A phenylalanine sits on one helix of valine--tRNA ligase from Enterobacteriaceae, beside a stretch of leucines and isoleucines bordered by charged residues. This is the site for a 66-residue minibinder with three helices. Every structure and every effect on binding described here comes from computation, not from experiment.

The target sequence, which may be a single domain of the enzyme: MELLLRGCSADAERRVNENRGFLQTLARLESITVLPADDKGPVSVTKIIDGAELLIPMAGLINKEDELARLAKEVAKIEGEISRIENKLANEGFVGRAPEAVIAKEREKLEGYAEAKAKLIEQQAVIAAL

The starting binder: SELKKRIEIAIFAIEYLFVYQEIEKNPEALREFNEIKRKVLRGEIKSFEELHKLMEKVFEKVKKSR

Backbone model:
């Protein structure tokens, strides 16, 4: 895990340098980097601590490939369920003989799965942009 | 989760650096802090909660001596 500090005073930077080994051991950090106050830095989890900004790059916190693979599996599962319901509702024998309440229940499931799929696609876009 | 825990520890470590400037001014507090540092580097502190208690004790000495 990498850690970035933005907006440190010279004295705060001295304290980081004097305690670098302790800090890296304690928090299992690969690096601690002091950024200029105007450096945009990578997309990060941020916190303000005593007037300085602590940044932990999101790319180092998430295994992007594993998370995208997990989301793809979830989308594929939901697409399979959507297909099953769509095929059932397209079957004239089923639609013609099933009670209206049963058909309505299937349509409700389809709506739920479509909403769940949309949320997963939004998550994929967020993770992909990291 | 493990990720949330790692972030919390990193925040704690950096927060204590801002207190450290006051620890440096207090020889007793600095001595105790250096002992805690040695324990951390040697792997003798078993949990973050144990570390937090030790560091809080040092911090209270600094506050009382102000």
């Amino acid at each position: 895990m990498e850690l970035l500090l933005r907006g440190c005073s010279a004295d705060a930077e001295r304290r980081v340098n004097e305690n670098r080994g302790f800090l890296q051991t304690l928090a299992r950090l690969e690096s601690i980097t002091v950024l200029p106050a105007d450096d945009k830095g990578p997309v990060s989890v941020t916190k303000i601590i005593d007037g300085a900004e602590l940044l932990i790059p999101m790319a180092g916190l998430i295994n992007k490939e594993d998370e995208l693979a997990r989301l793809a599996k979830e989308v594929a599962k939901i697409e399979g369920e959507i297909s099953r319901i769509e095929n059932k509702l397209a079957n004239e024998g089923f639609v013609g003989r099933a009670p209206e309440a049963v058909i309505a229940k299937e349509r409700e499931k389809l709506e739920g799965y479509a909403e769940a799929k949309a949320k997963l696609i939004e998550q994929q876009a967020v993770i992909a942009a990291l | 989760s493990e990720l949330k825990k790692r972030i919390e520890i990193a925040i704690f470590a950096i927060e204590y650096l801002f207190v450290y400037q006051e620890i440096e001014k207090n020889p007793e507090a600095l001595r105790e802090f250096n002992e805690i540092k040695r324990k951390v580097l040697r792997g003798e502190i078993k949990s973050f909660e144990e570390l937090h208690k030790l560091m809080e004790k040092v911090f209270e000495k600094v506050k009382k001596s102000r």

Each design is made from the template, meaning the best design so far, and is compared with it.

## Position 17

Binder L17 lies against target R15, V16, N19 and L23, and its backbone hydrogen-bonds to R15. What does L to Q at position 17 do?

Predicted affinity decreases, and the starting design remains the template. The new binder cannot be placed reliably, but a polar amide is probably a poor match for the nonpolar V16 and L23.

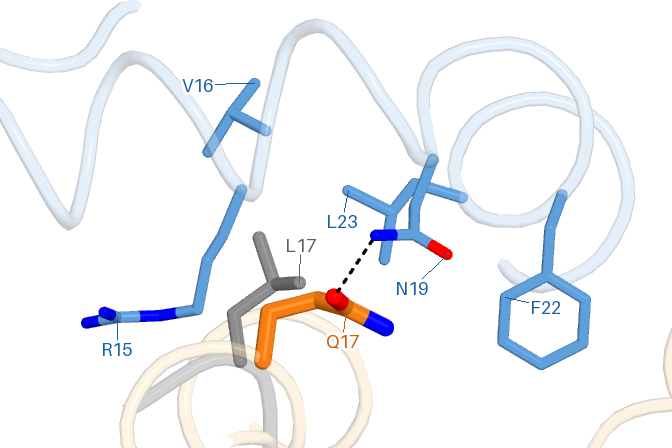
L to Q at position 17, with the old side chain gray, the new one orange, and target R15, V16, N19 and L23 blue. These views use one predicted model apiece and draw its polar contacts as dashes; a bond that most other predictions lack is treated as absent in the text.

## Position 11

Binder I11 rests on K47, in a target strand. How does the more flexible side chain from I to M at position 11 fare?

The modelled interaction gets weaker, so isoleucine stays. No trustworthy arrangement emerges to show why, though methionine may cost more to hold in place.

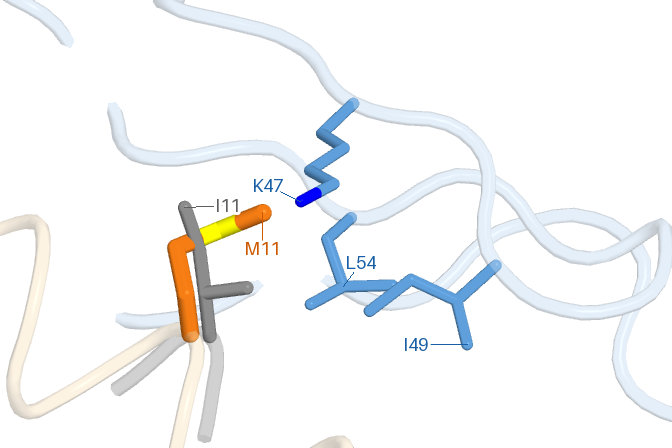
I to M at position 11, near target K47, I49 and L54.

## Positions 10 and 57

Binder A10 only grazes target M1, L3, A27, L54 and I56, while binder K57 has no lasting contact. What follows from A to L at position 10 with K to R at position 57?

Computed binding goes up, and both enter the template. L10 settles against target L3, A27 and L29, and binder R6 gains a hydrogen bond to the A27 backbone, although binder I9 and I14 lose some packing. R57 stays off the target. Leucine filling a nonpolar gap is the likelier cause, but neither substitution is tested alone.

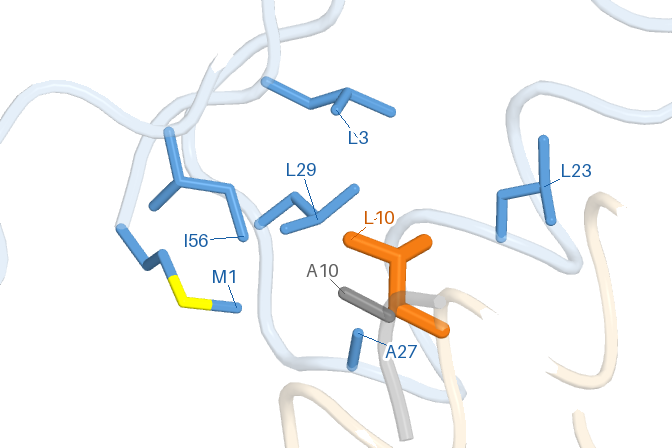
A to L at position 10, among target M1, L3, A27, L29 and I56.

## Position 48

Binder F48, on the third helix, makes no consistent contact. Does F to Y at position 48 matter?

The modelled interface improves, and Y48 is kept. It too has no regular partner, but binder I7 now meets target M1, and binder V19 meets target D50. These contacts do not explain how the added hydroxyl helps.

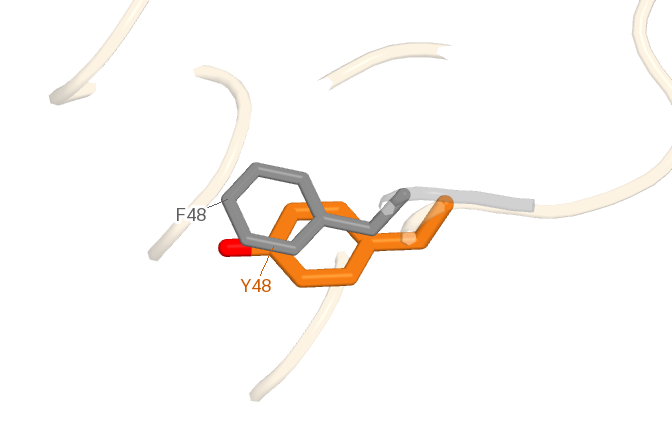
F to Y at position 48, with no target residue near enough to draw.

## Position 5

Binder K5 sits on the first helix without engaging the target. What comes of K to M at position 5?

Predicted affinity increases, making this the template. M5 does not engage the target either. Binder Y48 now leans on target R28 and hydrogen-bonds to it, while a few contacts elsewhere disappear. The effect seems indirect, perhaps working through the packing of the binder's helices.

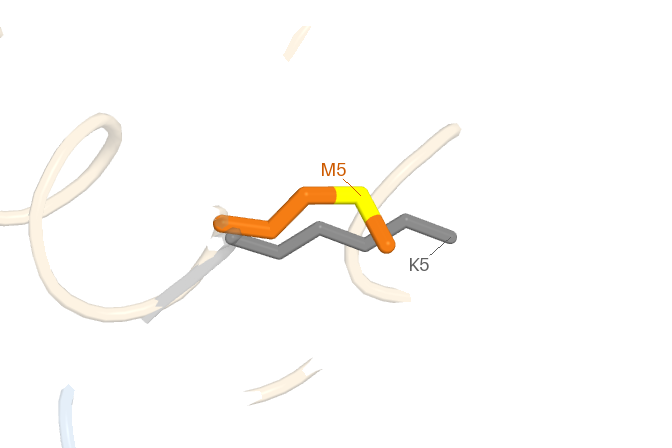
K to M at position 5, with no target residue in drawing range.

## Positions 18 and 20

Binder F18 nestles among target A12, V16 and I49, with a backbone hydrogen bond to R15, while binder Y20 has no stable contact in this template. What happens with F to T at position 18 and Y to F at position 20?

Computed binding goes down sharply, and both are dropped. There is no dependable pose to inspect. A small, polar threonine probably cannot cover the patch under the ring, though position 20 may contribute.

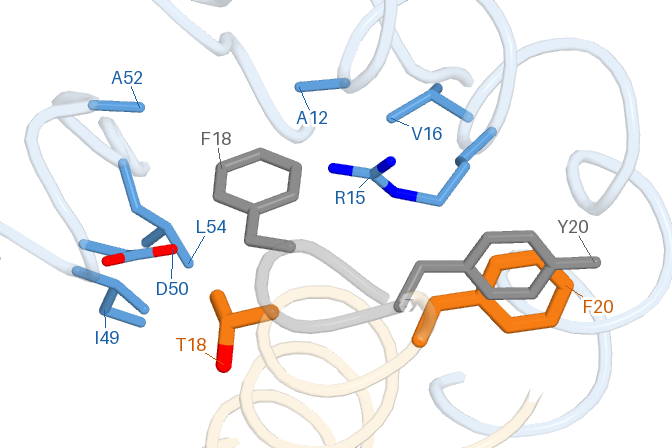
F to T at position 18 and Y to F at position 20, with target A12, R15, V16 and I49.

## Positions 11, 15 and 16

Binder I11 touches target K47, binder E15 touches target I49, and binder Y16 has no regular partner. How does a design fare with I to A at position 11, E to D at position 15 and Y to L at position 16?

The modelled interaction gets stronger, and all three carry forward. A11 still reaches K47, D15 just brushes target I49 and D50, and L16 stays clear. Binder A13 gains contact with target F22 as binder F33 loses it, and binder L17 loses its backbone hydrogen bond. Shorter side chains may let the helix seat differently, but no single substitution can take the credit.

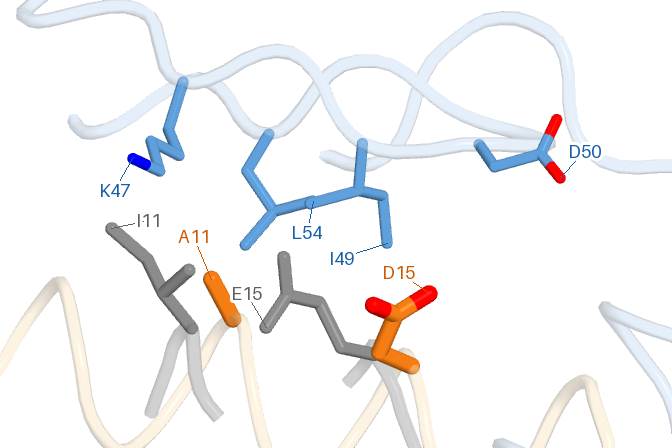
I to A at position 11 and E to D at position 15, beside target K47, I49 and D50.

## Positions 37 and 48

Binder K37 hydrogen-bonds to target N19 and lies along F22, while binder Y48 now only skims target L26, A27 and R28. What is the effect of K to R at position 37 with Y to A at position 48?

The modelled interface deteriorates badly, leaving the template unchanged. The binder's placement is uncertain. Arginine's broad tip may not fit where lysine does, or removing the ring at 48 may loosen the binder's fold.

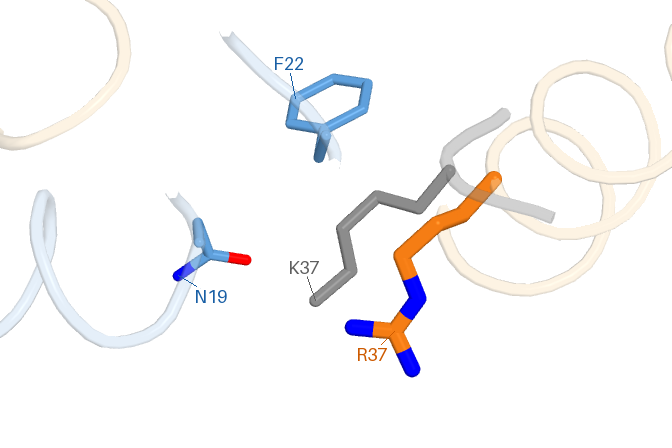
K to R at position 37, laid onto the template's pose beside target N19 and F22.

## Position 2

Binder E2 forms a salt bridge with target R28. Where does E to T at position 2 lead?

Predicted affinity decreases greatly, so glutamate stays. T2 makes no lasting contact, and a new one between binder F18 and target D50 does not compensate. Short and neutral, threonine cannot replace the charge pair, which probably explains the loss.

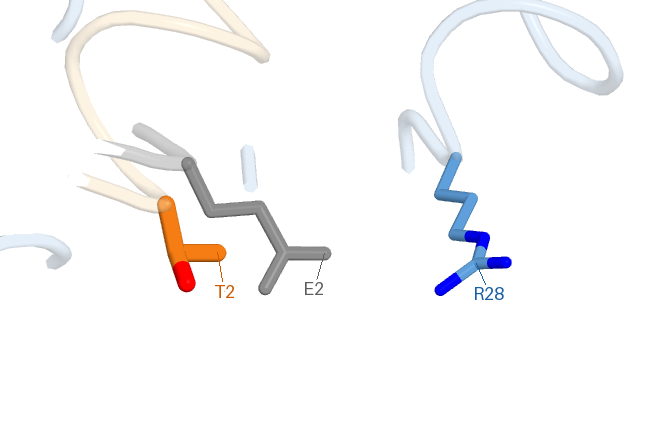
E to T at position 2, next to target R28.

## Position 13

Binder A13 presses its methyl group against target F22. What does the larger side chain from A to V at position 13 bring?

Computed binding goes down steeply, and the template keeps alanine. V13 touches target F22 and L26, and the binder's second helix gains contacts, while binder R6 loses its packing on target M1. The contacts alone do not explain the drop. Branched valine may crowd this spot, and it favors a helix less than alanine does.

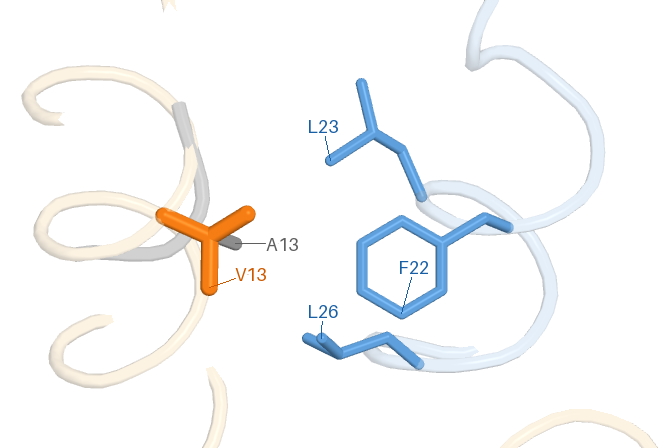
A to V at position 13, facing target F22, L23 and L26.

## Position 3

Binder L3 leans on target L61. Does L to M at position 3 change anything?

Predicted affinity is about the same, and the template stands. M3 also meets L61, suggesting that either nonpolar side chain serves.

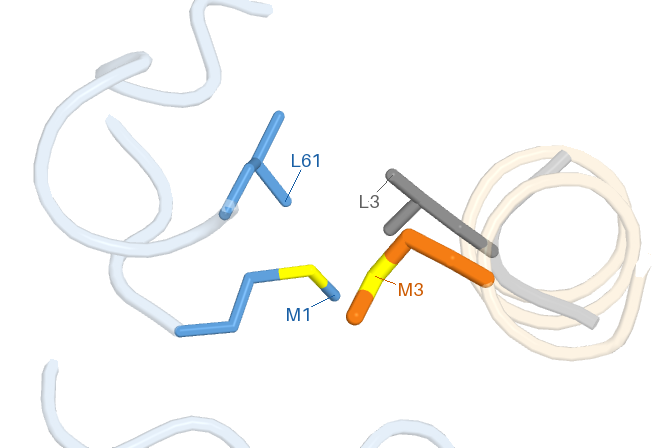
L to M at position 3, near target M1 and L61.

## Positions 2 and 6

Binder E2 pairs with target R28. Binder R6 lies against target M1, A27 and R28 and hydrogen-bonds to the backbone of the latter two, with its positive charge close to that of R28. What results from E to A at position 2 with R to F at position 6?

The modelled interaction gets much weaker, and neither is kept. No reliable pose emerges. Losing the salt bridge and the hydrogen bonds presumably outweighs any relief from repulsion.

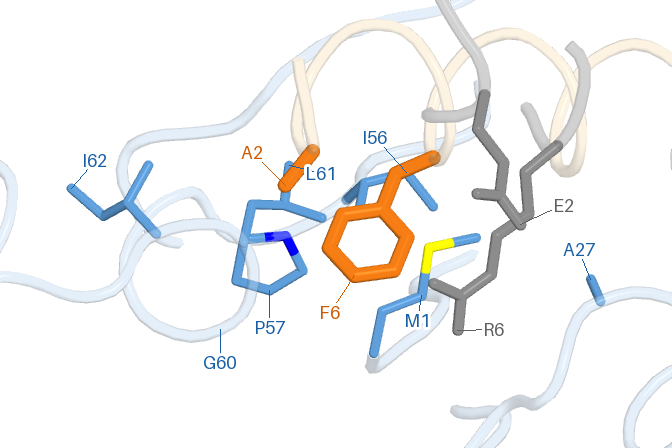
E to A at position 2 and R to F at position 6, laid onto the template's pose near target M1, A27 and L61.

## Positions 8 and 10

Binder E8 has a salt bridge to target K47, and binder L10 sits against target L3, A27 and L29. How do E to K at position 8 and L to G at position 10 play out?

The modelled interface deteriorates severely, and both are discarded. K8 has no steady partner, and G10 scarcely reaches the target. The binder shifts, gaining some contacts but losing its E2 salt bridge and the hydrogen bonds from R6. Charge reversal, an emptied pocket and glycine's flexibility could each contribute.

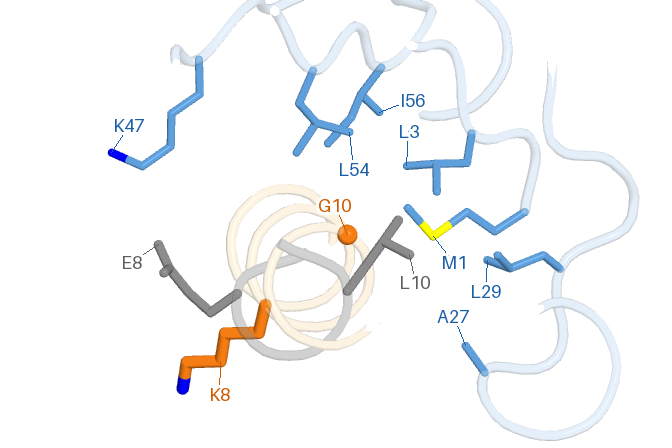
E to K at position 8 and L to G at position 10, with target L3, A27, L29 and K47.

## Position 6

Binder R6 hydrogen-bonds to the backbone of target A27 and R28, near the positive R28 side chain. What if the charge is reversed, with R to E at position 6?

Predicted affinity decreases by a wide margin, so R6 stays. The binder has no convincing placement. Glutamate might attract R28, but its side chain cannot donate hydrogen bonds to backbone carbonyls, which appears to be the job here.

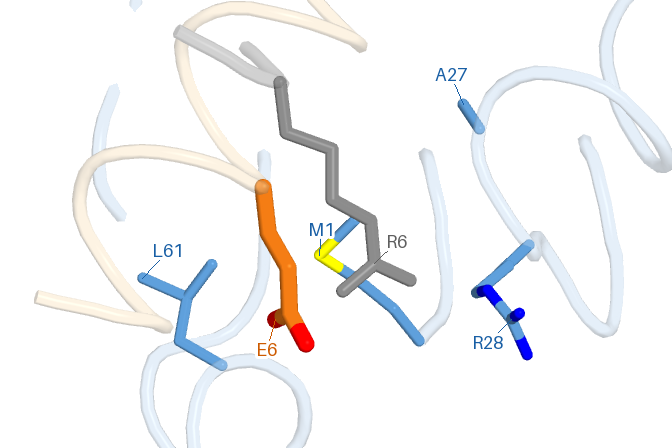
R to E at position 6, beside target M1, A27 and R28.

## Position 13 again

Binder A13 still faces target F22. How does a polar substitution, A to N at position 13, compare?

Computed binding goes far down, and alanine is retained. Although this design cannot be positioned with confidence, the results for valine and asparagine together suggest little room for a larger side chain, polar or not.

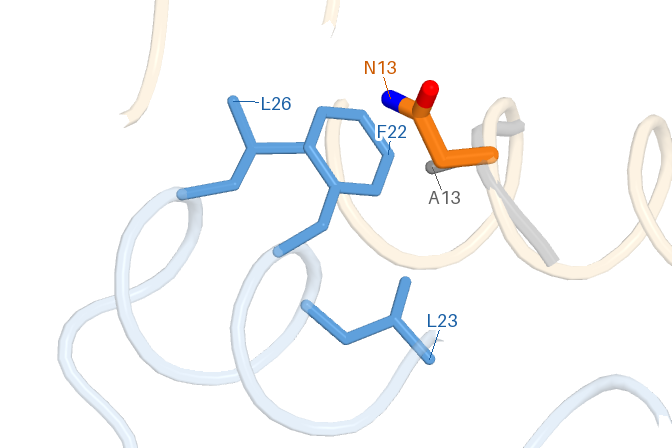
A to N at position 13, facing target F22, L23 and L26.

## Positions 3 and 19

Binder L3 touches target L61, while binder V19 has no persistent contact at this stage. What does L to M at position 3 do alongside V to N at position 19?

The modelled interface improves, and both join the template. M3 keeps the L61 contact, and binder I7 gains one there. Binder N19 lightly brushes target D50, and binder D15 now lies near that like charge. Since methionine alone makes little difference, the gain probably depends on asparagine, which may suit this polar edge better than valine.

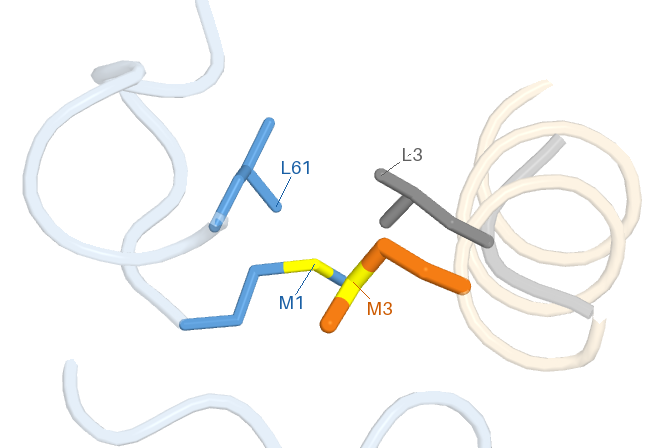
L to M at position 3, with target M1 and L61.

## Positions 6, 7 and 18

Binder R6 bonds to the target backbone at A27 and R28, binder I7 meets target K47, I56 and L61, and binder F18 covers target A12, I49 and A52. What follows from R to Q at position 6, I to E at position 7 and F to Y at position 18?

The modelled interaction gets far weaker, and none is adopted. With no credible pose, the causes are hard to separate. Glutamine has less reach than arginine, while glutamate and tyrosine bring polar groups onto largely nonpolar surfaces.

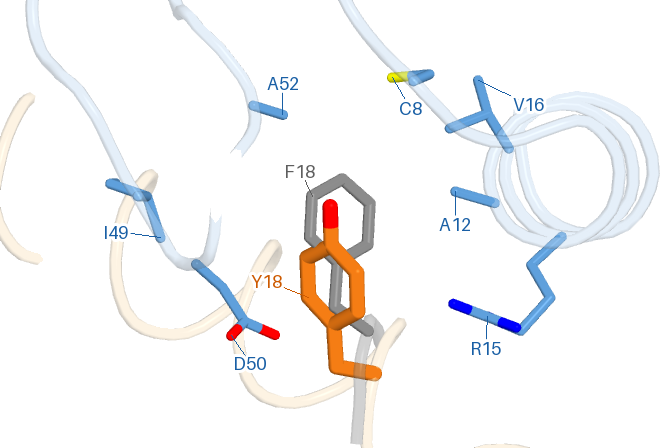
F to Y at position 18, among target A12, V16, I49, D50 and A52.

## What the predictions favor

The best design is the template that gains M3 and N19, and its predicted affinity is far above that of the start. It also carries M5, L10, A11, D15, L16, Y48 and R57, and its interface is modelled with confidence.

Its sequence: SEMKMRIEILAFAIDLLFNYQEIEKNPEALREFNEIKRKVLRGEIKSYEELHKLMERVFEKVKKSR

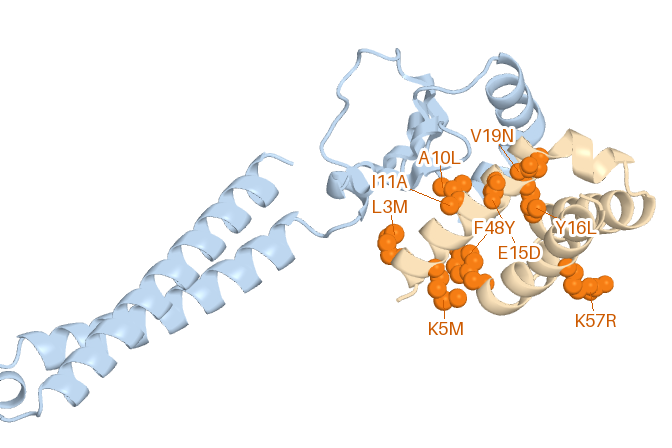
The whole complex, with the target pale blue, the binder pale orange, and side chains that differ from the start as orange spheres.

The predictions favor a first helix with a nonpolar face, built from binder I7, L10, I14, L17 and F18. Leucine at 10 fits against target L3, A27 and L29, and phenylalanine at 18 covers target A12, I49 and A52. Binder position 3 accepts leucine or methionine, while position 13 does best as alanine. On the second helix, binder F33, K37, V40 and L41 gather around target F22, with K37 also hydrogen-bonding to target N19.

Around target R28, the models favor glutamate at binder position 2 for the salt bridge and arginine at 6 for hydrogen bonds to the backbone. They argue against replacing either, enlarging position 13, making 17 polar or putting methionine at 11. Less certainly, since these substitutions come with others, they also disfavor stripping bulk from positions 10 and 18 or placing a charge at 7.